Side-chain edits in a minibinder against a DUF1330 protein

The target was a DUF1330 domain-containing protein from Rhodobacterales, possibly a single domain of it.

Target sequence: MPTTPLALTSLRPGGEDALHRYLEVVSPLMQTAGARLINRYEVKRTLSGSDLPEVVSIIEYPDTEAVRRVFEAAEYLALAPVREAAFQRYDICVLED

Starting binder, an 80-residue minibinder: SQEEAIALYKKLFEDFFNEIKELAKDPNYTAEQLKKIIDRLEKKLEELVARVGVEDAQMDVLMVLILIQAMKKDKRRKEQ

Modelled complex:
């Protein structure tokens, strides 16, 4: 069963070098796991609320094992400080039907 | 091929990331300089997508989209 996490992200100002390192590691992990970009939306303006993400992304994986192959990979887990330096918001969840 | 498509998008990312790094060596760089680089990257991305498609390299295309996002955010900061 395909699994489609929702990602809510905002980039940290000045974190461009960390972002580059993050993407260099994560992009091939996601590609090898069979991840597909379903939709990506840049938030245009706030109608209500505060601290909204800059981007909402919907990325499909073939199954839950593919998600684990990325998010539980040693090289992904080691990225936590790099991810913190690259993103001021980084929230990922799986949605129910 | 998939390997070839990935390499092309990755090179596009690296070329423009390095160009931004070079621009930033002058702390007085301007929003207009950034706009010109962003416009070139967006055009080259469109051309590459038309030539090789996205199917085989979706995560590498995503990397380029994220770079564009970062550049546009920096441009907005410079405009203020």
């Amino acid at each position: 069963m395909p699994t489609t996490p929702l990602a809510l992200t905002s980039l940290r100002p000045g974190g461009e070098d960390a972002l580059h390192r993050y993407l260099e590691v994560v992009s091939p992990l996601m590609q090898t796991a069979g991840a597909r970009l379903i939709n990506r939306y840049e938030v245009k303006r706030t109608l209500s609320g505060s601290d909204l993400p800059e981007v909402v992304s919907i990325i499909e994986y073939p199954d839950t094992e593919a998600v684990r192959r990325v998010f539980e990979a040693a090289e992904y887990l080691a990225l936590a400080p790099v991810r913190e330096a690259a993103f001021q918001r980084y929230d990922i969840c799986v949605l129910e039907d | 091929s998939q390997e070839e498509a990935i390499a092309l998008y990755k090179k596009l990312f690296e070329d423009f990331f390095n160009e931004i790094k070079e621009l930033a060596k002058d702390p007085n760089y301007t929003a207009e300089q950034l706009k010109k680089i962003i416009d070139r990257l967006e055009k080259k991305l469109e051309e590459l997508v038309a030539r090789v498609g996205v199917e085989d390299a979706q995560m590498d295309v995503l990397m380029v989209l994220i770079l564009i996002q970062a550049m546009k955010k920096d441009k907005r900061r410079k405009e203020q």

All structures and binding effects reported here were computed rather than measured.

Checked in silico against the starting design, which was the first template, D56P/M59H/A70M looked like a large downgrade. Binder Met59 had lain against target Ser27, Met30, Gln31, Ala35, Arg36 and Leu37, whereas Asp56 and Ala70 had only grazed the target. The candidate could not be placed reliably. A polar ring may have been a poor substitute for flexible methionine in that partly hydrophobic site, although the edits were not separated.

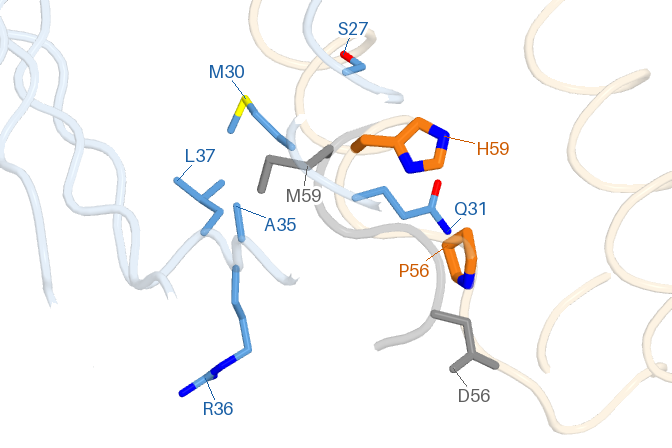
M59H and D56P near target Ser27, Met30, Gln31 and Leu37, with old side chains in gray, new ones in orange and target residues in blue. These views use one predicted model apiece and draw its polar contacts as dashes; the text follows the consensus of the predictions, so the two can differ.

The short version for F13Y/F17M/E55P was much worse predicted binding. In the template, binder Phe13 covered target His20 and Leu23, Phe17 covered Glu16 and His20, and Glu55 formed a salt bridge with Arg36. No dependable complex emerged. Altered aromatic packing, the lost charge or a proline-constrained loop could each have contributed.

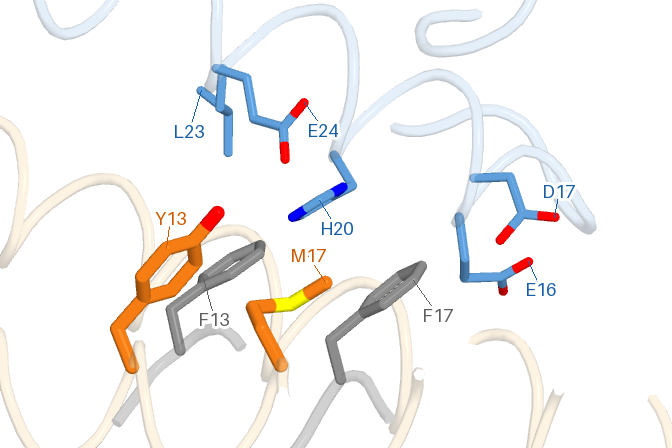
F17M and F13Y beside target Glu16, His20 and Leu23.

With D60M/M71F, predicted affinity fell sharply. Binder Met60, in helix 3, packed against target Gln31, which aspartate had barely reached, and Phe71 found target Glu16. However, binder Glu14 lost its hydrogen bond and packing with target His20, and Phe17 left Glu16. New contacts from the start of helix 1 suggested that the binder had shifted, trading away more useful interactions.

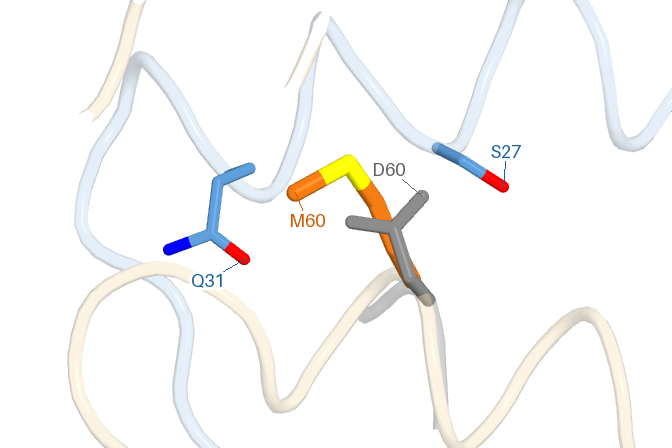
D60M beside target Ser27 and Gln31.

E14K/Q58F/M59F came out of the computation as a large downgrade. Binder Glu14 had hydrogen-bonded to target His20, while Gln58 had bonded to the backbone of target Leu37, next to the broad Met59 contact. The candidate gave no trustworthy binding geometry. Lysine might have relieved repulsion from target Glu24, but it cannot accept a hydrogen bond, and two adjacent phenylalanines may have crowded the start of helix 3.

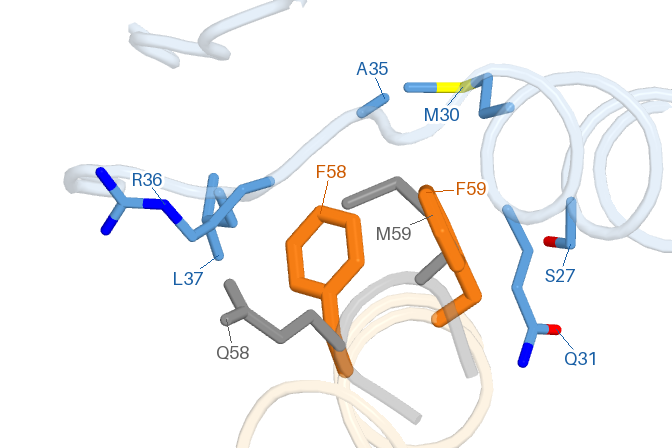
M59F and Q58F near target Met30, Gln31, Arg36 and Leu37.

For F17S/Q58N/Q69W, the expected result was much worse binding. Binder Ser17 offered target His20 a hydrogen bond in place of aromatic packing, and Asn58 kept the bond to the target Leu37 backbone. Trp69 spread over target Thr9, Ser10, Leu11, Glu54 and Val55 and still bonded to Glu54, but lacked glutamine's bond to Arg40. Binder Glu14 and Lys21 also lost their links to target His20 and Asp17, so the wider tryptophan footprint apparently did not offset a loosened helix 1.

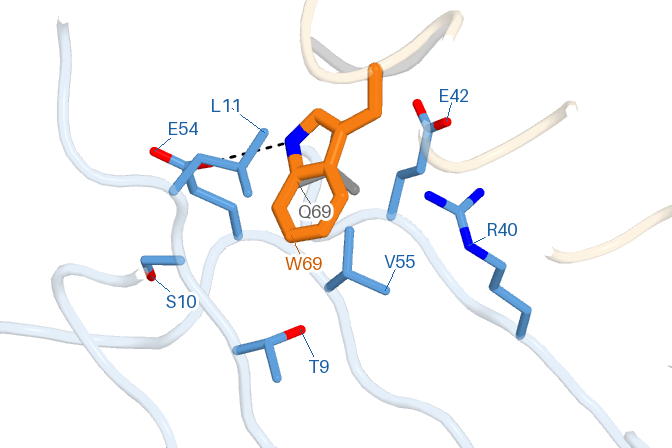
Q69W among target Thr9, Leu11, Arg40, Glu54 and Val55.

Modelled affinity dropped steeply with F13H/D56L/R77M. Of these binder positions, only Phe13 had made substantial contact, with target His20 and Leu23. The candidate's placement was too uncertain to interpret. Histidine, like the earlier tyrosine, added polarity beside a leucine, a plausible liability that was not tested alone.

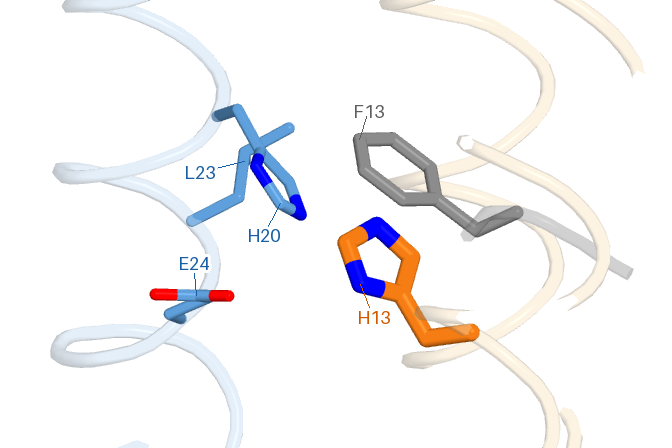
F13H beside target His20, Leu23 and Glu24.

In silico, Q58S/M71F/D74A looked like an upgrade. Binder Ser58 preserved glutamine's hydrogen bonds to target Gln31 and the Leu37 backbone, along with the packing on Arg36. Positions 71 and 74 made no lasting target contact before or after. Elsewhere, binder Leu65 gained packing on target Arg40 and Met63 left Ser27. A shorter polar side chain may have seated helix 3 better, but the contacts did not single out a cause. This candidate became the template.

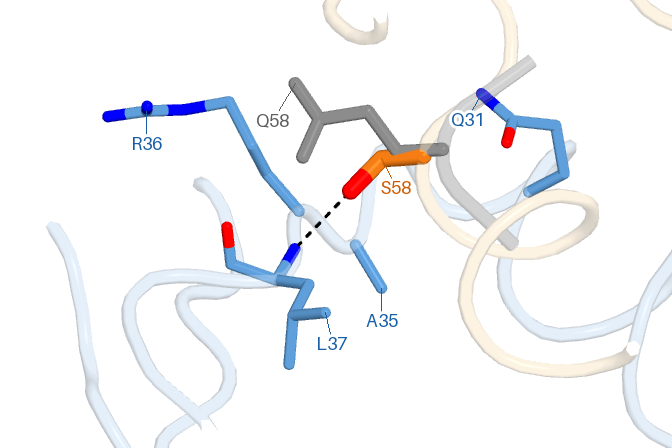
Q58S beside target Gln31, Arg36 and Leu37.

The summary for D60I/R77K was much weaker predicted binding. Binder Ile60 only brushed target Ser27 and Gln31, as aspartate had, and Lys77 retained little of the packing that Arg77 made on target Pro13 in the new template. Binder Tyr9 gained contacts with target Glu24 and Pro28, while Glu14 parted from His20. As with D60M, a hydrophobic residue at position 60 accompanied an apparent displacement of helix 1.

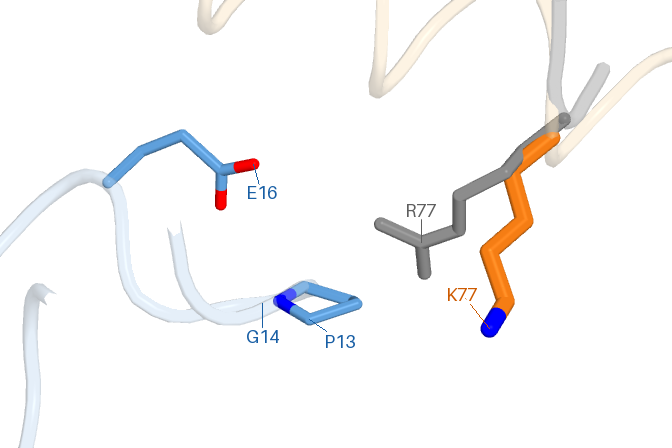
R77K near target Pro13, Gly14 and Glu16.

With E14D/E55Q, computed affinity fell. Binder Asp14 kept the hydrogen bond to target His20 and remained near the like-charged Glu24, but no longer packed against the histidine. Loop position 55 had no persistent contact in either this candidate or the template. The simplest inference was that glutamate's extra methylene supplied useful packing.

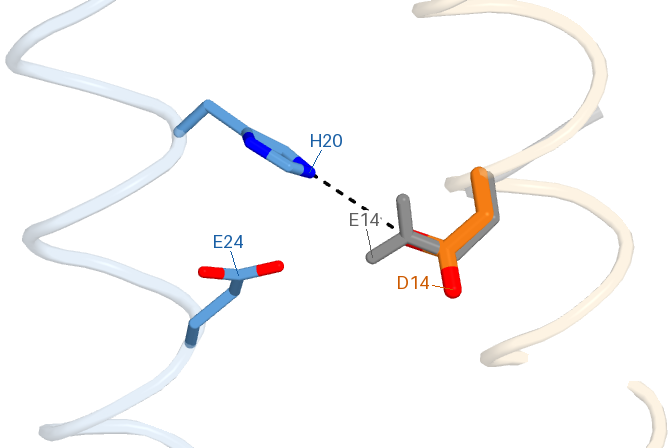
E14D beside target His20 and Glu24.

The computed check of F17H/A70F/R77S indicated a large downgrade. Binder His17 stayed on target His20 but lost Glu16, and Ser77 did not reach Pro13. Phe70 packed on target Leu11 and Glu16, where alanine had made little contact. The added bulk seemingly failed to compensate for the losses, or was itself unfavorable.

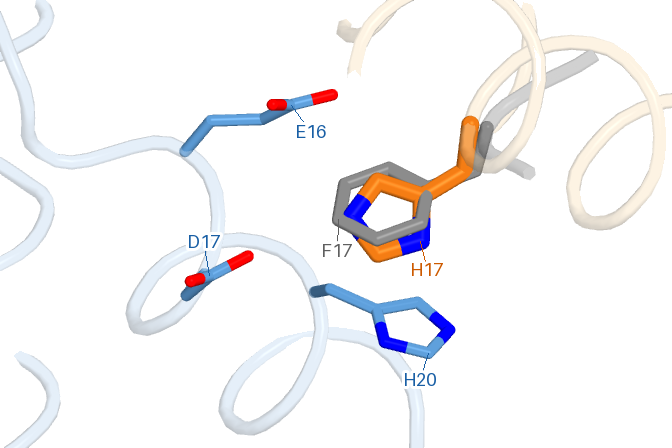
F17H beside target Glu16, Asp17 and His20.

In brief, E14I/A70L was predicted to bind worse. Binder Ile14 packed on target His20 without the hydrogen bond, and Leu70 reached target Leu11 and Glu16. Removing the charge near target Glu24 thus brought no net benefit in this pairing. Together with E14D, this suggested that His20 was best served by both packing and a hydrogen bond, although Leu70 may have shared the cost.

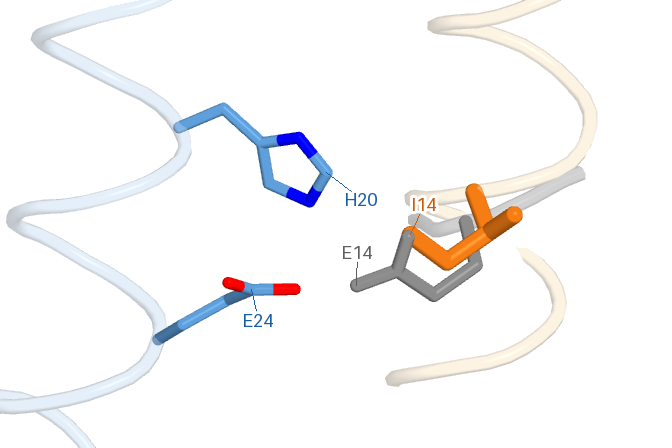
E14I beside target His20 and Glu24.

With I20F/I66T, predicted affinity rose. Binder Phe20, in helix 1, packed on target Glu16, which isoleucine had not steadily contacted. Thr66, smaller but still beta-branched, kept the packing on target Leu19 and Leu23. Binder Ile6 gained target Gln31, Ser58 moved its packing from target Arg36 to Leu37, and Met59 reached target Ile59, while the backbones of Ser58 and Met59 released Gln31. The new aromatic contact, a closer fit of helix 3, or both could have accounted for the gain. Both edits entered the template.

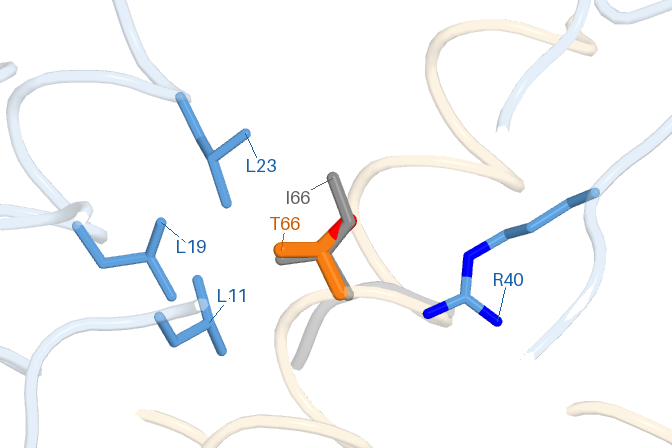
I66T near target Leu11, Leu19, Leu23 and Arg40.

Tested in silico, D56E/L62H looked like a wash. Binder His62 kept leucine's packing on target Leu37 and added packing and a hydrogen bond with Arg40, while Glu56 stayed clear of the target. Binder Met59 lost its backbone bond to target Ser27 and its packing on Gln31, so gains and losses may have cancelled. The template was retained.

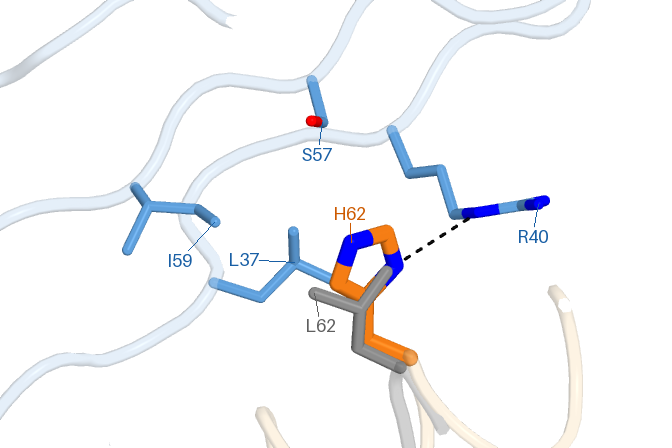
L62H near target Leu37, Arg40, Ser57 and Ile59.

The outlook for E14R/T66D/A70F was much worse predicted binding. Binder Arg14 left target His20 without forming a steady pair with Glu24. Asp66 made a salt bridge with target Arg40 but abandoned Leu19 and Leu23, and Phe70 again packed on Leu11 and Glu16. A charge beside those hydrophobic residues probably carried a desolvation cost, on top of the lost His20 contact.

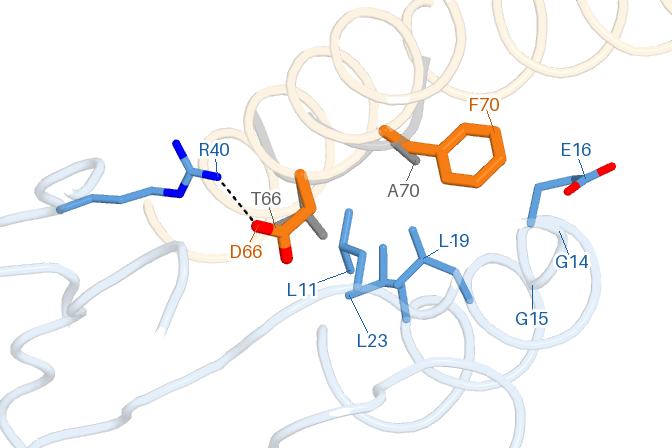
T66D and A70F near target Leu11, Glu16, Leu19, Leu23 and Arg40.

With E14D/M59F/K73A, expected affinity fell a long way. Binder Asp14 again bonded to target His20 without packing on it. Phe59 lay against target Leu23, Val26, Ser27 and Met30, away from the Ala35, Arg36, Leu37 and Ile59 surface that methionine had reached. Ala73 gave up lysine's salt bridge with target Glu54, its bond to the Leu11 backbone and its packing on Leu11 and Pro13. The drop exceeded that of E14D/E55Q, pointing to added harm at position 59, 73 or both.

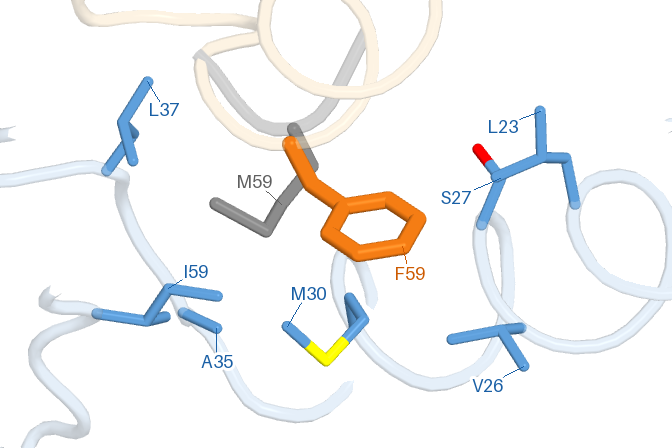
M59F among target Leu23, Val26, Ser27, Met30 and Leu37.

When modelled, A50E/K75L appeared to make little difference. Neither binder position 50, in helix 2, nor position 75, in helix 3, made steady target contact before or after, consistent with the neutral result. The edits were not carried forward.

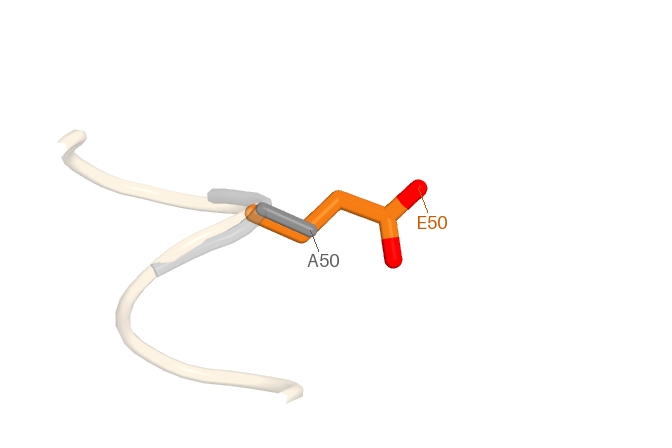
A50E, with no target residue near enough to be drawn.

The short version for S58A/R77T was worse predicted binding. Lacking a hydroxyl, binder Ala58 lost the hydrogen bond to the target Leu37 backbone, and Thr77 lost arginine's packing on target Pro13. Binder Leu62 also left target Leu37, and Met59 left target Ile59. Helix 3 appeared to have loosened at both ends, although the share of each edit was unresolved.

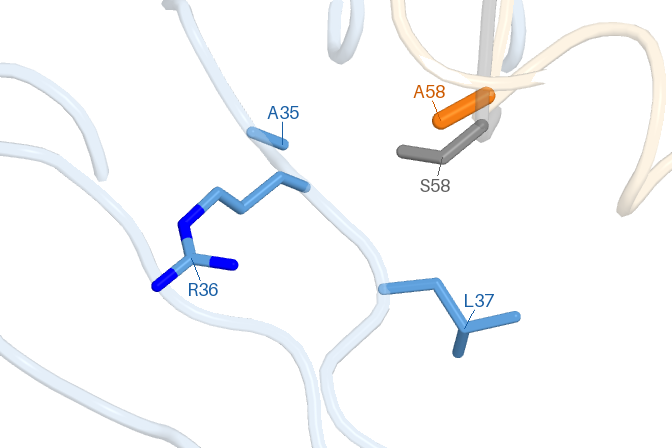
S58A beside target Ala35, Arg36 and Leu37.

The best design overall was therefore the template carrying I20F/Q58S/I66T/M71F/D74A. It was predicted to bind far better than the starting design, with a confidently modelled interface.

Final sequence: SQEEAIALYKKLFEDFFNEFKELAKDPNYTAEQLKKIIDRLEKKLEELVARVGVEDASMDVLMVLTLIQAFKKAKRRKEQ

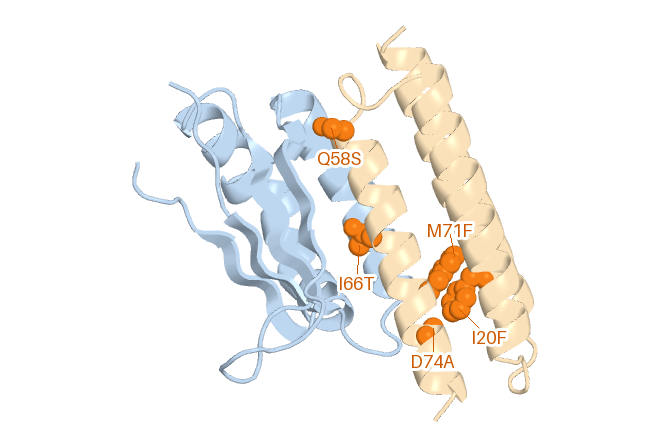
The final complex, with the target in pale blue, the binder in pale orange and side chains that differ from the start as orange spheres.

The predictions favored a binder that engaged this target with helices 1 and 3, although grouped edits left individual preferences as inferences. In helix 1, they favored phenylalanines at positions 13, 17 and 20 over target Glu16, His20 and Leu23, and a lysine at 21 paired with target Asp17. At position 14 they favored glutamate, which both packed on and hydrogen-bonded to target His20, despite nearby Glu24.

In helix 3, they favored a small hydrogen-bond donor at 58 for the target Leu37 backbone and a flexible methionine at 59 reaching between target Met30, Leu37 and Ile59. Binder Leu62, Met63 and Leu65 covered target Leu37, Leu23 and Arg40, respectively, with histidine tolerated at 62. Position 66 suited a compact, uncharged side chain against target Leu19 and Leu23. Beyond it, the preferred residues were long and polar, with Gln69 bonding to target Arg40 and Glu54, Lys73 bridging Glu54 and the Leu11 backbone, and Arg77 resting on Pro13.

The predictions disfavored candidates with rings at binder position 59, hydrophobic residues at 60, a negative charge at 66, tryptophan at 69 or larger residues at 70, and those that replaced Phe13, Glu14, Phe17, Lys73 or Arg77. New contacts generally did not improve predicted binding when they came at the expense of the interactions around target His20, Leu37 and Glu54.